Student: Which surface does this nanobody cover on the DUF3168 domain-containing protein from Thalassospira sp. MCCC 1A01428?

The target is: MVASIAVQAGLYGALTEALSCPVYEDVPVNATMPYVVFDNNLVLDADYISGAHERITFYLSVYSSYPGSLEAQTILGLIKQTLHQKRLALSAGVMEAMRVRRLTVSPDIEDETYIGSCTIEVMVQP

The starting nanobody is: QVQLQESGGGLVQPGGSLRLSCAASGRIGSIPAASWFRQAPGKEREFVAVATEGNRYTFYADSVQGRFTVSRDDAKNTVYLQMNSLKPEDTAVYYCAIKVAVSPSYYERYWGQGTQVTVSS

Structure prediction before any mutation:
């Protein structure tokens, strides 16, 4: 089993349970904001510290049409509260560490939309 | 209005098993997540397990991984927790929770009233 698949399944389950908005891997055509999406540009880094250890990075985006950044910031905060420095039980492999990093919120030039972003760095022992 | 009814709790010896059930009724469209939480006396309510729609993803707290199995029957709007190899530290009130999609972008969470599980010799 590829460790990143097991980790993403855990992240999806944990976030769907914790958040009041949908979490998507592929955004539906008629999606209504707010929502969180796993970006398709997943960067997988392998990091060998004492043998079979992997570092996996997930990129998440939060889309919000609330006026101002408050909704996006609130959702990012909940993502961090749910995941940062937590360990998820995996169907394959052992999670050693998880960190939520690079939380940003930026207005979209298209007006009245804010895009939150964060990365989730996970260390696993396959 | 959505109502949740847990059943299956009780007294069991260490190493024993119980199966909890939670039936959801009322005006329910979809249930993106159905989960179990527990609260031991003097402690905060803690996450136990979650199943997403169709049992596509299941996820467990570290303390129960390998011993508990969550599953759901979406045709009956019922979620189950099979608890095996029970330990005294599993003693708690177990709460069912569901997330109901009430609009395309908003999930509302509903809680059951809880069922007591006691593990002691």

Tutor: It covers a target helix, from Ala9 to Ala18, the following loop through Pro22, and loop patches around Thr32 and Ala89. CDR2 lies along the helix, while CDR3 meets its end and the loop beyond. All structures and outcomes here come from computation, not measurement. Numbering is sequential along each chain, with no antibody scheme.

Student: Each round is compared with the best design so far, the parent sequence. What does the replacement Tyr57Ser in CDR2 do?

Tutor: It is predicted to stabilize the complex and joins the parent sequence. The tyrosine rests against target Ala9 and Tyr12, whereas serine hydrogen-bonds to the Ala9 backbone. Binder Lys99 also gains packing against target Glu17, so a smaller residue may let the nanobody settle closer to the helix.

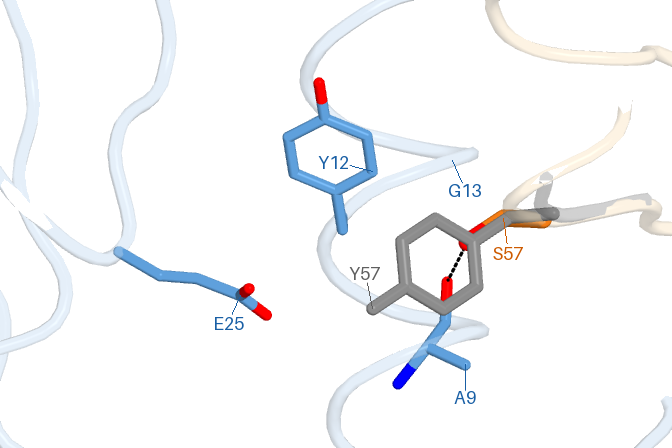
Tyr57Ser is shown with the old side chain gray, the new one orange, and target Ala9, Tyr12, Gly13 and Glu25 blue. These views use one predicted model apiece and draw its polar contacts as dashes; some don't hold up in repeat predictions, and the text doesn't count them.

Student: What about Tyr106Leu with Tyr107Lys, in CDR3?

Tutor: Predicted affinity is far lower. Both tyrosines lie against target Ser20, and Tyr107 also reaches Cys21 and Pro22 and forms a backbone-to-backbone hydrogen bond with Ser20. The variant has no reliable placement, so neither replacement can be blamed alone.

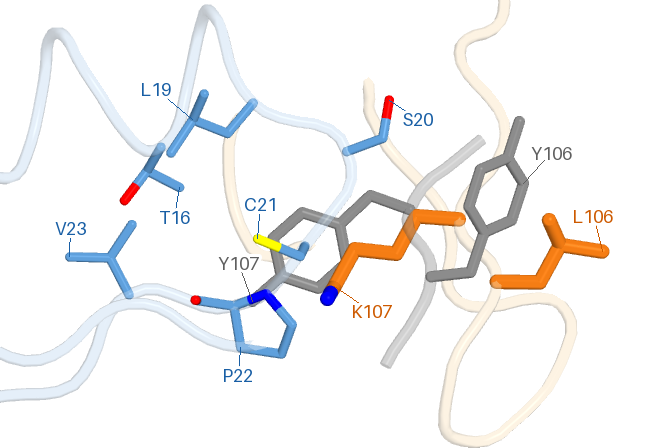
Tyr106Leu and Tyr107Lys are overlaid on the parent's pose beside target Ser20, Cys21 and Pro22.

Student: And Tyr106Leu with Lys99Arg, also in CDR3?

Tutor: That pair comes out far behind in the prediction. In the parent, Lys99 donates hydrogen bonds to the target backbone at Glu17 and Leu19, where the helix ends. How the variant sits is too uncertain to reveal a cause.

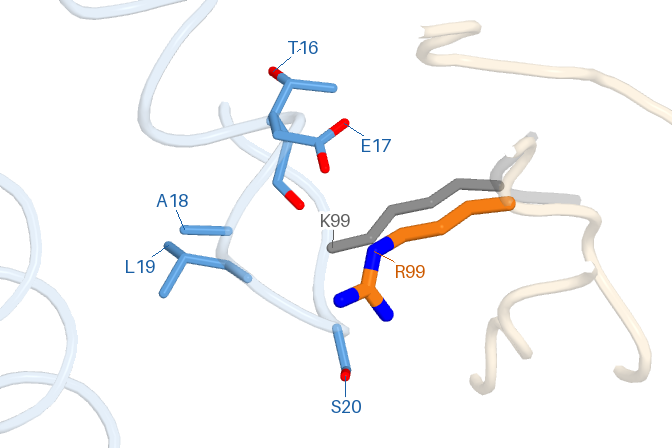
Lys99Arg is superimposed on the parent's pose near target Glu17, Ala18 and Leu19.

Student: Suppose Lys99Arg, Tyr106Leu and Tyr107Arg come together?

Tutor: They are expected to enhance affinity, and all three enter the parent sequence. Arg99 bonds to the backbone of target Glu17 and Ala18, plausibly because its guanidinium suits the exposed carbonyls at a helix end. Arg107 keeps the backbone bond to target Ser20 and lies along Ser20 and Pro22, though no longer Cys21. Leu106 only grazes Ser20. Binder Ala33 gains contact with target Glu17, while binder Ser105 loses its bond to target Met33.

Only Tyr107Arg separates this variant from the previous one, so it makes the difference in this background, although its contacts do not show why.

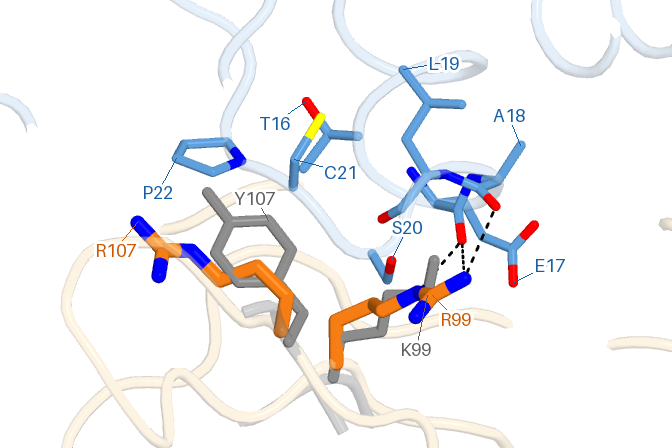
Lys99Arg and Tyr107Arg appear with the target stretch from Thr16 to Pro22.

Student: How do Val50Gly, Arg99Ala and Leu106Trp fare?

Tutor: They are predicted to destabilize the complex greatly. Val50 in CDR2 normally covers target Gly13 and Glu17. Glycine has no side chain to do that, alanine cannot make Arg99's hydrogen bonds, and tryptophan adds bulk near target Ser20. With no dependable pose, any of these could matter.

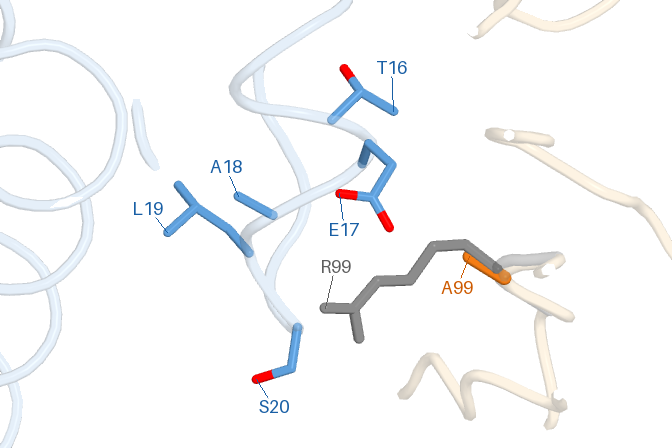
Arg99Ala is laid onto the parent's pose beside target Glu17 and Ala18.

Student: What does Arg107Thr do alone?

Tutor: Predicted affinity is lower, so arginine stays. Threonine preserves the backbone pairing with target Ser20 and adds a hydrogen bond to that backbone, but gives up packing against Ser20 and Pro22. This suggests that a long side chain lying along the loop is worth more than the added bond.

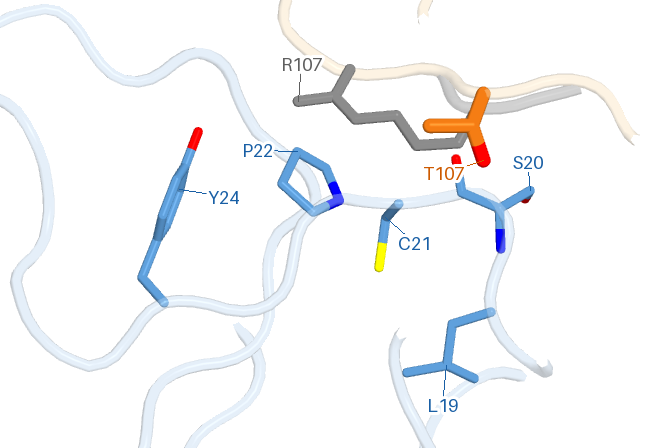
Arg107Thr is drawn with target Ser20, Cys21 and Pro22.

Student: And Arg107Trp?

Tutor: It is expected to reduce affinity sharply. No convincing arrangement replaces arginine's fit against target Ser20 and Pro22. Tyrosine is accommodated here in the starting design, so the trouble may be the larger indole's shape more than aromatic character.

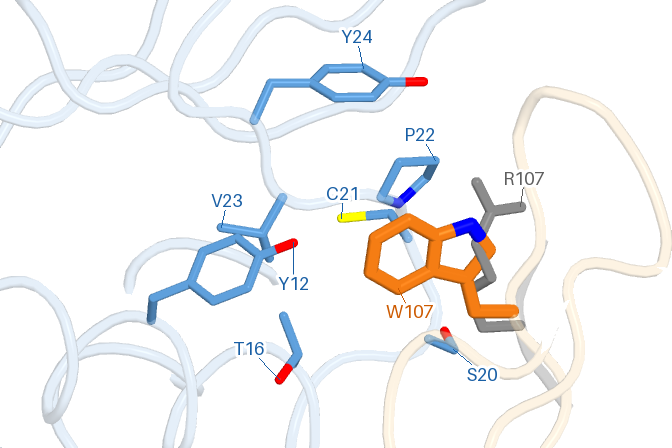
Arg107Trp appears near target Ser20, Pro22 and Tyr24.

Student: What happens with Asn55Gly and Arg99Lys?

Tutor: The variant falls far behind in the prediction. Position 55 in CDR2 has no persistent target contact with either residue. Lysine bonds to the backbone of target Thr16, Glu17 and Leu19 in place of arginine's Glu17 and Ala18, and binder Ala33 loses Glu17. Arginine may seat the helix better, but glycine could also loosen CDR2.

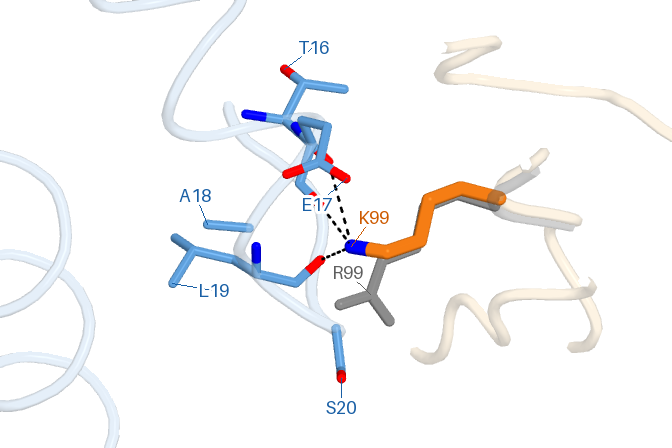
Arg99Lys is shown with target Thr16 through Ser20.

Student: How about Val50Trp?

Tutor: Predicted affinity is much lower. Tryptophan keeps valine's contacts with target Gly13 and Glu17 and adds Ala14, but binder Phe59 loses its own contact with Ala14. The large ring probably crowds a spot that valine already fills.

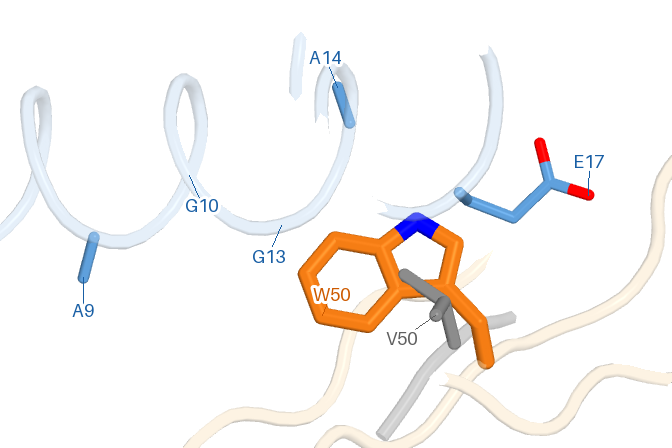
Val50Trp is drawn beside target Gly13, Ala14 and Glu17.

Student: What if Ser57Tyr and Arg99Lys restore those starting residues?

Tutor: Together they are predicted to destabilize the complex strongly. Ser57 by now only brushes target Ala9 and Tyr12, while tyrosine presses against both and hydrogen-bonds to target Glu25. Lysine again trades the target's Ala18 backbone for Thr16 and Leu19, and binder Ser105 regains its bond to target Met33. However, binder Ala33 and Phe59 lose target Glu17 and Ala14, respectively. The added hydrogen bonds apparently fail to offset an altered fit on the helix.

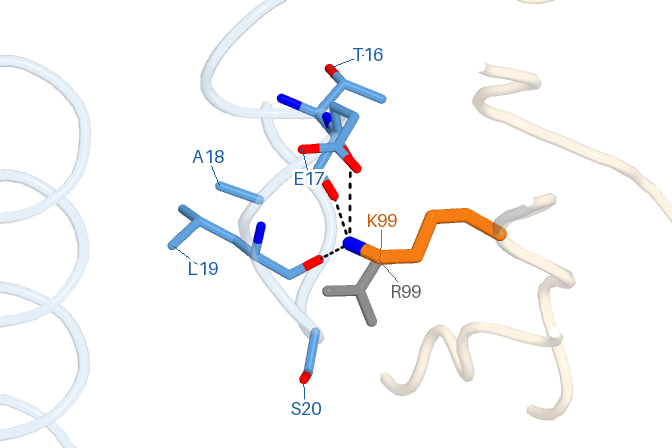
Arg99Lys appears beside target Thr16, Glu17, Ala18 and Leu19.

Student: What comes of Arg99Lys, Val100Asn and Ser105Gly, all in CDR3?

Tutor: This round is expected to reduce affinity greatly. In the parent, Arg99 holds the helix end, Ser105 leans on target Thr32, and Val100 has no lasting target contact. The variant cannot be placed with confidence, leaving the separate effects unresolved.

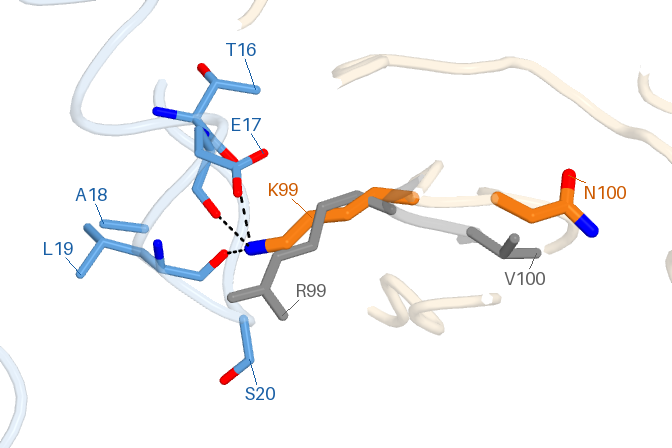
Arg99Lys and Val100Asn are shown with target Thr16 through Ser20.

Student: And Phe59Ala in CDR2 with Leu106Tyr?

Tutor: This pair comes out ahead in the prediction and is carried into the parent sequence. Phenylalanine touches target Gly10, Ala14 and Leu88, and alanine keeps only Gly10. Yet the binder's framework gains contacts: Tyr60 forms a backbone-to-backbone hydrogen bond with target Ala89, and Asp62 meets target Arg87. Removing the ring may let that loop approach. Meanwhile, Tyr106 rests on target Ser20, which leucine hardly reaches, so either replacement or both could be responsible.

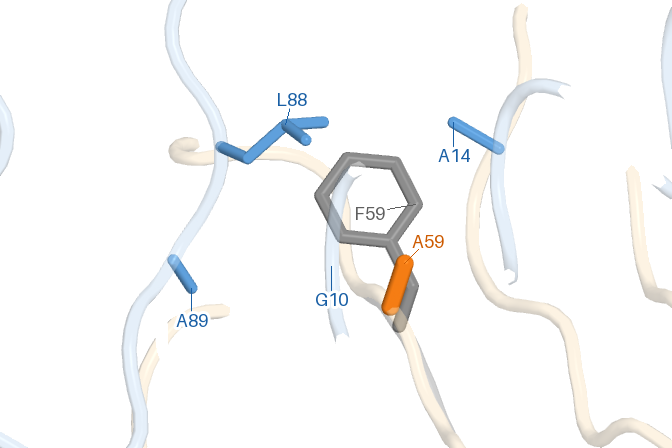
Phe59Ala is drawn with target Gly10, Ala14, Leu88 and Ala89.

Student: What do Ser105Gly and Arg107Asp do?

Tutor: They leave predicted affinity far lower. In this parent, Ser105 contacts target Thr32 and bonds to the Met33 backbone, while Arg107 runs along Ser20 and Pro22. Glycine may make CDR3 too flexible, and short, negative aspartate may cover proline poorly, but there is no trustworthy pose to confirm either idea.

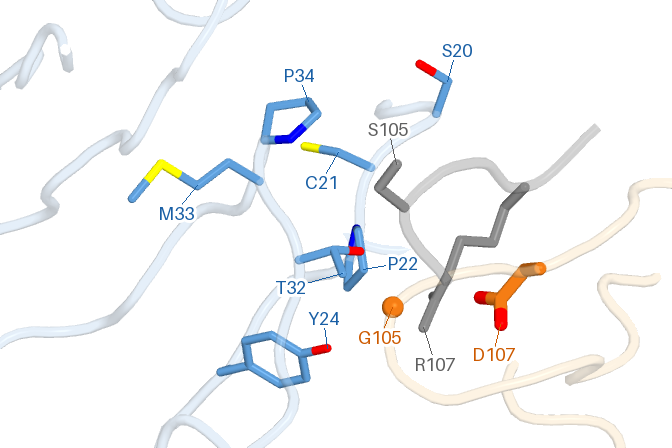
Ser105Gly and Arg107Asp are overlaid on the parent's pose near target Ser20, Pro22, Thr32 and Met33.

Student: How does Ala59Lys with Tyr106Ser compare?

Tutor: The prediction puts it far behind. The nanobody adopts a different pose, with Lys59 just skimming target Ile109 where alanine meets Gly10 in the parent. Ser106 has no stable partner to replace tyrosine's contact with target Ser20. Either a long charged side chain by the helix or the missing ring could prompt the shift.

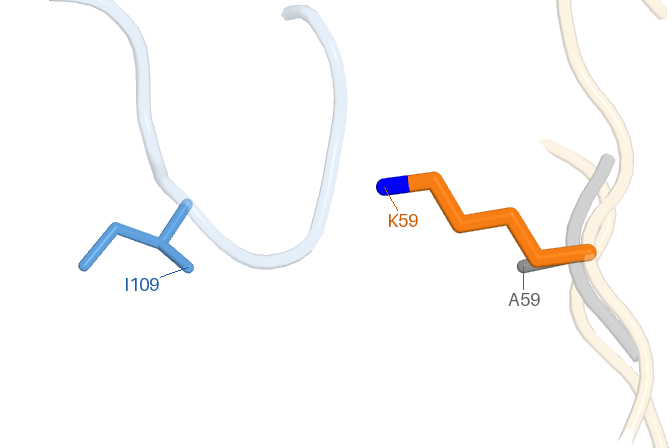
Ala59Lys is shown near target Ile109, with the parent binder laid onto the variant's pose.

Student: What about Arg99Gly?

Tutor: It is predicted to destabilize the complex severely, and the parent sequence stands. Glycine removes the side chain that bonds to the backbone of target Glu17 and Ala18 and lies against Glu17 and Ser20, and no clear pose emerges. This lone replacement shows that the position matters, whether through those contacts or through loop stiffness.

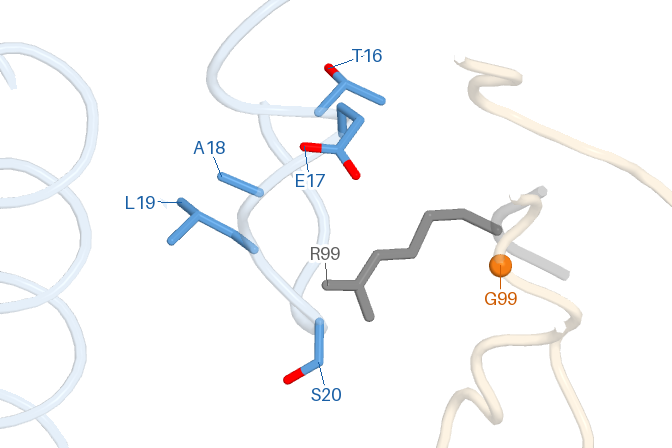
Arg99Gly is superimposed on the parent's pose beside target Glu17, Ala18 and Ser20.

Student: Which design is best overall?

Tutor: The one carrying Tyr57Ser, Phe59Ala, Lys99Arg and Tyr107Arg, with position 106 back to tyrosine. Its predicted affinity is far higher than the starting design's, and its interface is modelled with confidence.

Its sequence is: QVQLQESGGGLVQPGGSLRLSCAASGRIGSIPAASWFRQAPGKEREFVAVATEGNRSTAYADSVQGRFTVSRDDAKNTVYLQMNSLKPEDTAVYYCAIRVAVSPSYRERYWGQGTQVTVSS

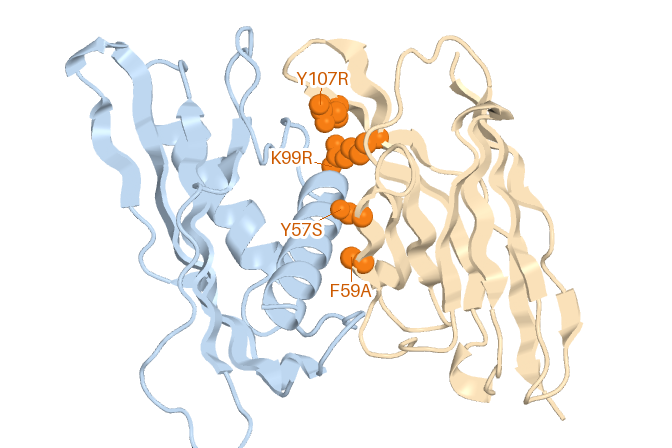
The whole complex shows the target in pale blue and the binder in pale orange, with side chains that differ from the start as orange spheres.

Student: So what does this target want from a binder?

Tutor: The predictions favor a CDR3 that grips the helix end and the following loop. Binder Arg99 supplies hydrogen bonds to backbone carbonyls, Arg107 lays a long, flexible side chain along target Ser20 and Pro22, Tyr106 covers Ser20, and Ser105 reaches target Thr32 and Met33. Binder Ala33, Phe37 and salt-bridging Arg109 surround target Glu17, though no replacement tests them.

Along the helix, the predictions favor compact binder residues: Val50, Ser57 and, at least alongside Tyr106, Ala59, with the neighboring framework meeting target Arg87 and Ala89. They disfavor tryptophan at binder position 50 or 107, threonine at 107 and glycine at 99, as well as every tested combination that returns Arg99 to lysine or puts glycine at 105. On this surface, they appear to reward a close fit more than extra hydrogen bonds.